The target is an anti-sigma factor antagonist from Alphaproteobacteria.

Target sequence: MNMTEEMRGEVLVLRLAEARLDASKAPALREELIRRVEAGHDRIVLDLSATEFMDSSGLGALVSGLKRMGARGTLAIAGAQGAVARLFQLTRMDRVFALHPSTDAALAQFGV

Starting nanobody (VHH), numbered sequentially along the chain: QVQLQESGGGLVQAGGSLRLSCAASGNTSSILIMGWYRQAPGKEREFVAGINIQGSTEYADSVKGRFTISRDNAKNTVYLQMNSLKPEDTAVYYCAVRTFSSDPGRLVTDYWGQGTQVTVSS

This is the structural model for those sequences.
Amino acid sequence: MNMTEEMRGEVLVLRLAEARLDASKAPALREELIRRVEAGHDRIVLDLSATEFMDSSGLGALVSGLKRMGARGTLAIAGAQGAVARLFQLTRMDRVFALHPSTDAALAQFGV
Amino acid sequence: QVQLQESGGGLVQAGGSLRLSCAASGNTSSILIMGWYRQAPGKEREFVAGINIQGSTEYADSVKGRFTISRDNAKNTVYLQMNSLKPEDTAVYYCAVRTFSSDPGRLVTDYWGQGTQVTVSS
């Protein structure tokens, strides 16, 4: 999976470099998110600014990460735009996920 | 399928308190957010309070500082502690949950309880 990671203080920043987040990529993303949560990361920013398309499989991967983290931490989504941002709005998942216009905006909410 | 059962409503004097409960059963692992709405006679149903799976809470401005939502994760139960009740809080209070499914035609589904009456007398 094309993804980079960086620690910004106690926040793990994951930048997805996949244009499409669908059934072909969603399982790998799910595994990467769960692995980091199980390793003890309780503050994660997932940057989706390079993603142009996401479907229900991709959204399911994000929900799996959110459920695995539960009340112990925060999985924030940054940079969702175009069709991806619209999917969050149409599914009303914008109240479920912490959505931010950019990674910098998300980091500011964590005090970084 | 999620089933919701509210309890805790009743008649109370202004300034008093009530605690509402909502127990979820069925496919509770699909629940991402639980909350409370209310509907006064002749009015539209309005949001009161919500709590998501990460514990983040949200409140309508009209109830901030007076109402507190909380969740018992082990029991899949959400509570609404209502303090400093006013006659304008009189309504039927509905528990609602939002669930996720990977079905492309039904990514998000809302389920509603039957409602519990709260009456605040002056």

All structures here are predicted, and every effect on binding is computed from them rather than measured.

The first mutant, I53L+E58D+V108F, alters CDR2 and CDR3 of the binder. The starting design, its parent, has no reliable docked position, so the old residues have no assignable contacts. As a result of these mutations, predicted affinity toward the target is lost. The mutant is not reliably placed either, leaving the drop without a structural explanation.

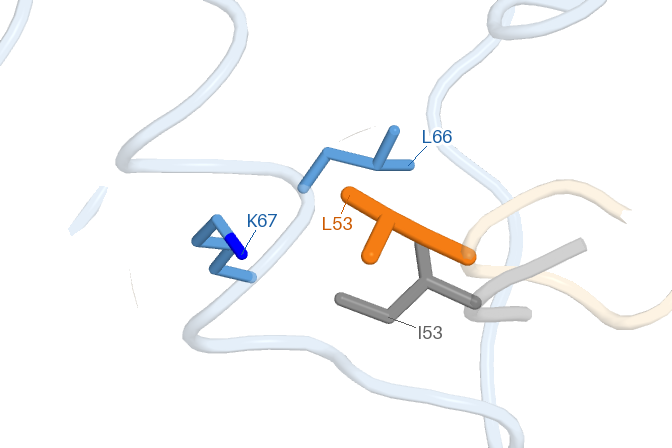
Close-up of binder I53L near target L66 and K67, with the old side chain gray, the new one orange and target residues blue. These views use one predicted model apiece and draw its polar contacts as dashes; the text follows the consensus of the predictions, so the two can differ.

L32T+G55E+S102Q changes a residue in each CDR, none with known partners. The modelled grip of this variant on the target loosens. It trades a hydrophobic leucine for a smaller polar residue and adds a charge, but with its placement uncertain, no single mutation can be blamed.

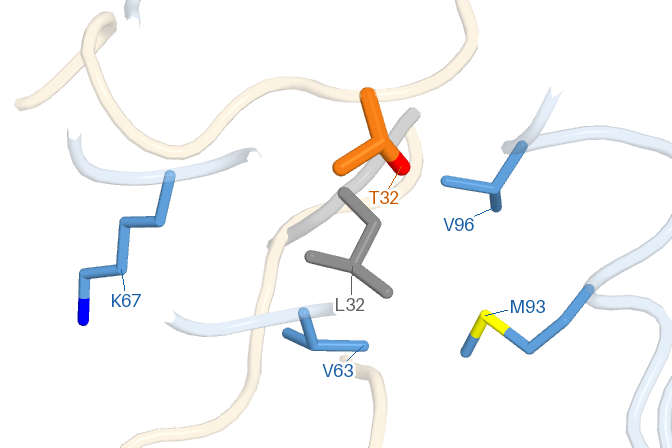
Close-up of binder L32T with target V63, K67, M93 and V96.

S29W+V108H+D110E replaces a CDR1 serine and two CDR3 residues, whose contacts are likewise undefined. Judged against the parent, the variant's predicted hold on the target is looser. The added aromatic bulk and longer acidic side chain yield no dependable binding mode.

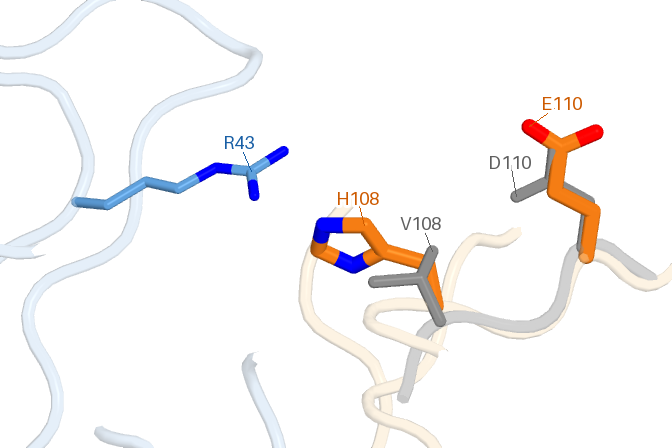
Close-up of binder V108H and D110E with target R43, the old binder laid onto the new pose.

T28I swaps a polar CDR1 residue of unknown contacts for a hydrophobic one that is also β-branched. T28I in the binder is expected to leave affinity for the target about where it was. The docking remains unresolved, and the mutation is not kept.

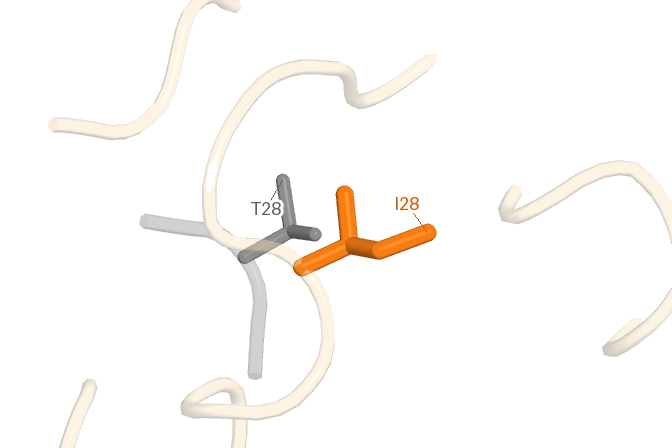
Close-up of binder T28I, with no target residue near enough to draw.

S29N+N52E+Q54L changes a CDR1 serine and two CDR2 amides, again without established partners. According to the prediction, the combination makes the binder worse at holding the target. Glutamate and leucine cannot donate side-chain hydrogen bonds as the amides can, but the model is too uncertain to show whether that matters.

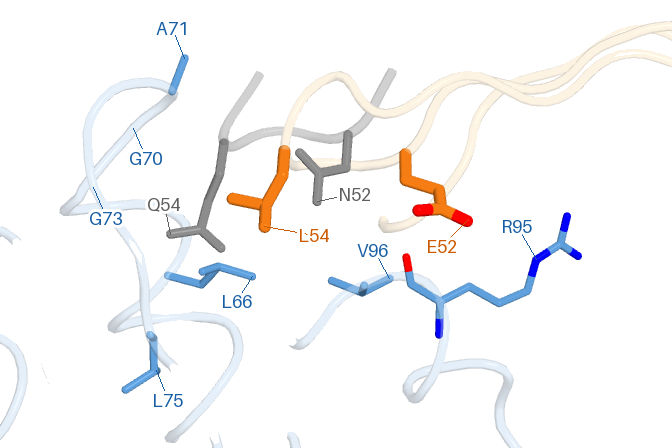
Close-up of binder Q54L and N52E with target L66, G70, A71, G73, L75, R95 and V96.

S30E+N52L+Q54M puts an acid in CDR1 and makes the same two unplaced amides hydrophobic. With these mutations, predicted binding suffers, and no trustworthy complex emerges. Both mutants that replace N52 and Q54 fare worse, which hints that the amides are useful, although each also alters CDR1.

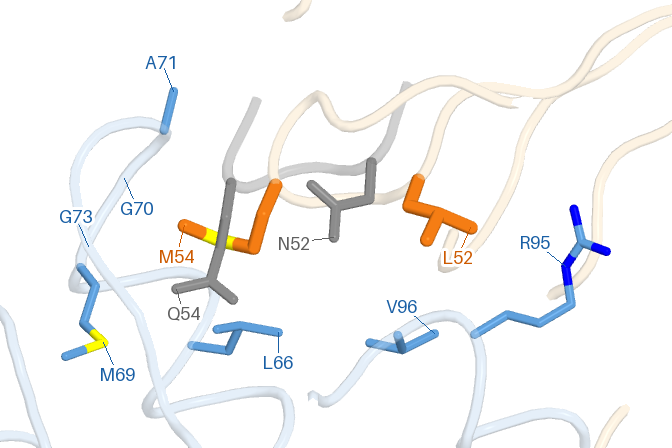
Close-up of binder Q54M and N52L with target L66, M69, G70, A71, G73, R95 and V96.

R98E+S101N+R106L removes two arginines and a serine from CDR3, none with defined contacts in the starting design. As a result, a great deal of predicted affinity is gained, and the binder now docks convincingly. Its E98 lies against target R92 and forms salt bridges with R92 and R95. Its L106 rests on target S56 and T91, while N101 makes no lasting contact. The arginines were probably repelled by this basic patch, which an acid complements, though no mutation is tested alone. This mutant becomes the parent.

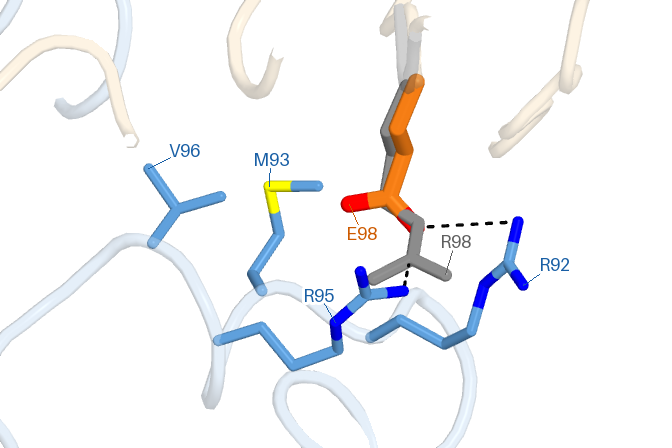
Close-up of binder R98E with target R92, M93, R95 and V96.

S56G removes the side chain of the binder's own S56, a CDR2 residue with no persistent target contact. The predicted grip of the variant neither tightens nor loosens appreciably. Glycine makes no contact either. Binder E98 loses its packing and salt bridge with target R92, and binder F100 leaves target M93, so those contacts may be dispensable. The parent is retained.

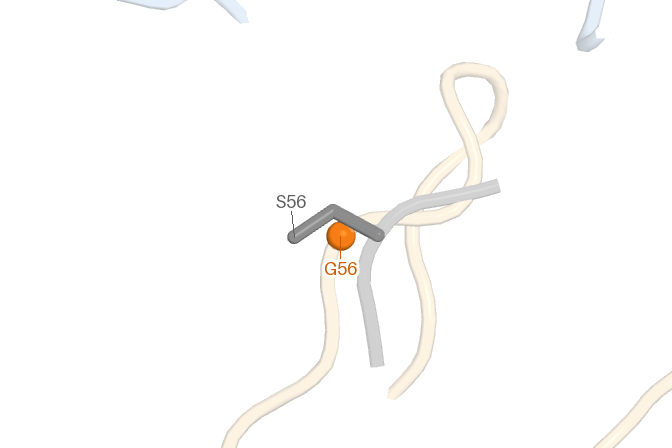
Close-up of binder S56G, with no target residue near enough to draw.

I33V+F100L+S102P alters CDR1 and CDR3. In the parent, I33 sits against target R95 and V96, F100 covers target L59, G60, V63 and M93, and S102 grazes target S56 and G60. Against the parent, the variant's computed hold is far looser. It no longer docks reliably. Shrinking two hydrophobic side chains plausibly leaves the interface underfilled, particularly over target G60, where the lack of a side chain makes room for a ring. The proline's share cannot be separated.

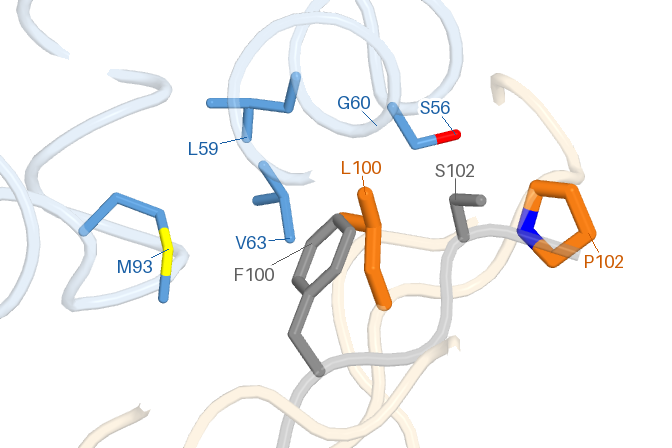
Close-up of binder F100L and S102P with target S56, L59, G60, V63 and M93.

E58D+S102P+P104S shortens a CDR2 acid and moves a proline within CDR3. Binder E58 and P104 have no stable partners, and S102 only brushes target S56 and G60. The combination is expected to raise affinity greatly. D58 stays unengaged, and P102 and S104 just reach target S56. The larger changes lie elsewhere: binder L107 gains a main-chain hydrogen bond with target T91 and contact with R92, and binder Q54 meets target T74. Meanwhile, binder L32, E98 and L106 lose packing with target M93, R92 and S56, respectively.

Because proline restricts the backbone, moving it may reshape CDR3 and seat L107 better. S102P is evidently tolerated here, which points to I33V or F100L in the preceding loss. All three mutations carry forward.

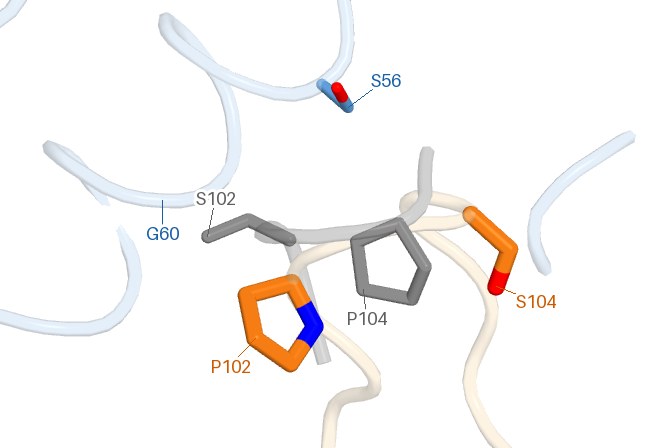
Close-up of binder S102P and P104S with target S56 and G60.

T109V replaces a hydroxyl with a methyl group at a CDR3 position that does not consistently touch the target. According to the prediction, it makes the binder better at holding the target. V109 makes no regular contact either, so the contacts do not explain the gain; an effect on the loop's own conformation is possible. The mutation joins the parent.

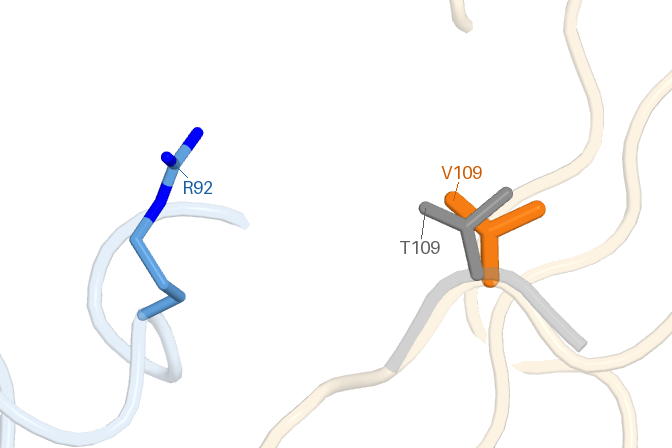
Close-up of binder T109V with target R92.

L107Q changes the CDR3 leucine that lies against target R92, M93, R95 and V96 and shares a backbone hydrogen bond with T91. Predicted binding suffers severely. Q107 keeps none of these contacts, and binder Q54 and F100 lose target T74 and G60, respectively. New interactions do not compensate: a hydrogen bond involving the backbone between binder S29 and target K67, binder L32 against target M93, and a restored salt bridge from binder E98 to target R92. A polar amide probably suits this site poorly, and leucine's packing may be what holds the backbone in bonding position.

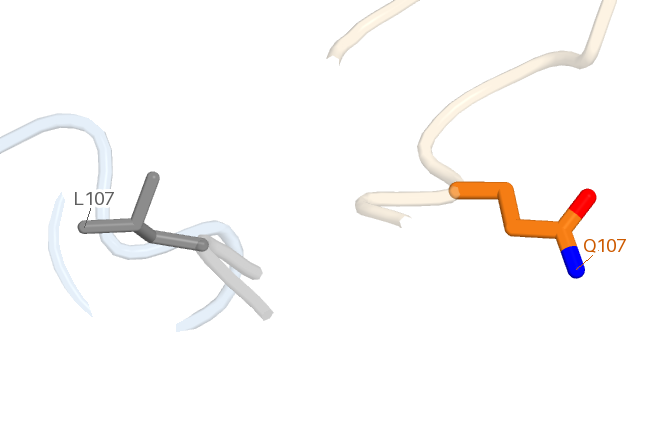
Close-up of binder L107Q, the old binder laid onto the new pose, with no target residue near enough to draw.

L32V shortens the CDR1 side chain that spans target V63, K67 and V96. As a result, predicted affinity is lost. V32 reaches only V96, and binder L107 loses its hydrogen bond to target T91 and its contact with R95. Valine appears too short to reach the helix carrying V63 and K67, and the disturbance seems to spread to CDR3.

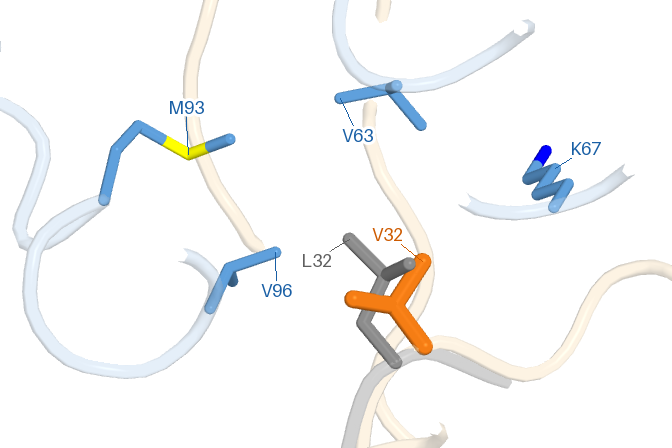
Close-up of binder L32V with target V63, K67, M93 and V96.

I33L+F100H+L107P alters three hydrophobic contact residues. Binder I33 meets target R95 and V96, F100 covers target L59, G60, V63 and M93, and L107 engages target T91, R92, M93, R95 and V96. The modelled grip of the variant loosens drastically. No credible docking remains. Histidine is smaller and more polar than phenylalanine, proline lacks both leucine's reach and a backbone NH, and leucine branches differently from isoleucine. Any of these could contribute.

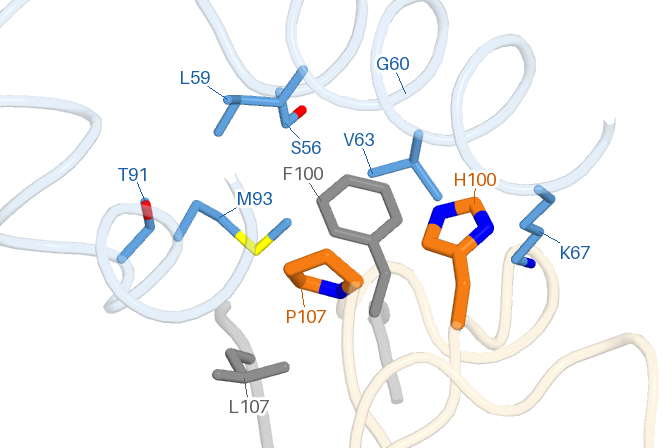
Close-up of binder L107P and F100H with target S56, L59, G60, V63, K67, T91 and M93, the variant laid onto the earlier design's pose.

L32V+N101D+L106Y combines the CDR1 shortening with two CDR3 mutations. In the parent, L32 touches target V63, K67 and V96, N101 has no regular partner, and L106 rests on target T91. The variant's predicted hold is looser than the parent's. V32 again retains only V96, D101 stays unengaged, and Y106 still meets T91. Binder D58 gains a salt bridge with target R95, but binder I33 loses target V96, and L107 loses its T91 hydrogen bond and R92 contact. L32V is unfavorable alone and may account for the result, leaving the other mutations' effects unclear.

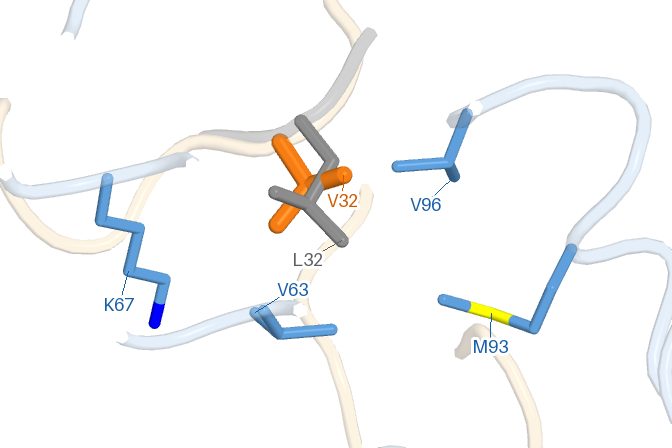
Close-up of binder L32V in the triple mutant, with target V63, K67, M93 and V96.

G105R adds a long cationic side chain at a CDR3 glycine that lightly contacts target S56, L59, T91 and M93. The mutation is expected to lower affinity. R105 lies against target S56 alone, and binder F100 loses target G60. Glycine's small size or backbone freedom probably lets the loop approach closely, which arginine would hinder.

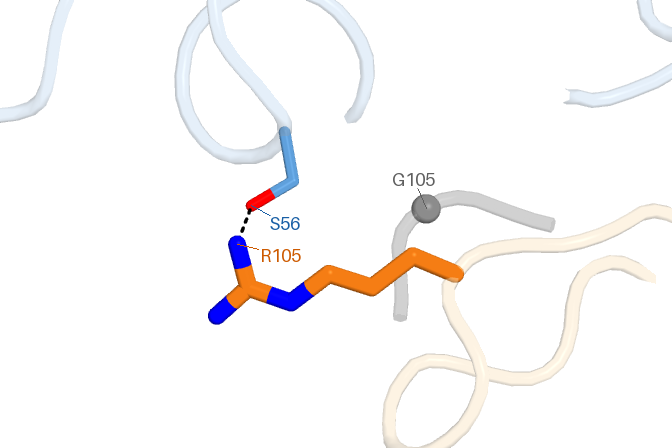
Close-up of binder G105R with target S56.

The best design overall is the T109V mutant, which carries E58D+R98E+S101N+S102P+P104S+R106L+T109V relative to the start. It has a confidently modelled interface and is predicted to bind far better than the starting design.

Final sequence: QVQLQESGGGLVQAGGSLRLSCAASGNTSSILIMGWYRQAPGKEREFVAGINIQGSTDYADSVKGRFTISRDNAKNTVYLQMNSLKPEDTAVYYCAVETFNPDSGLLVVDYWGQGTQVTVSS

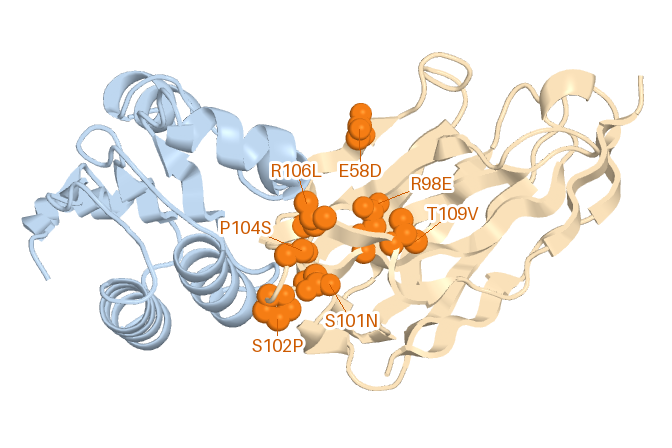
The whole final complex, with the target pale blue, the binder pale orange and side chains that differ from the start as orange spheres.

For this target, the predictions favor full-sized hydrophobic side chains against its largely helical binding surface. Binder F100 supplies an aromatic ring over target L59, G60, V63 and M93. Binder L107 fits against target R92, M93, R95 and V96 and bonds to the T91 backbone, with L106 alongside. In CDR1, L32 needs the length to reach target V63 and K67, while I33 covers target R95 and V96. In CDR2, I53 lies against target L66, K67 and G70.

Polar residues complete the modelled interface. An acid at binder position 98 pairs with target R95. The amide of binder N52 hydrogen-bonds to the backbone of target R95 and V96, and that of Q54 to the backbone of L75 and V96. Away from the main contacts, the predictions favor V109 and the combination of D58, P102 and S104. They disfavor shortening L32, a polar residue at 107 and arginine in place of G105. On the evidence of combined mutations only, they also argue against positive charge at 98 and 106 and against replacing I33, N52, Q54 or F100.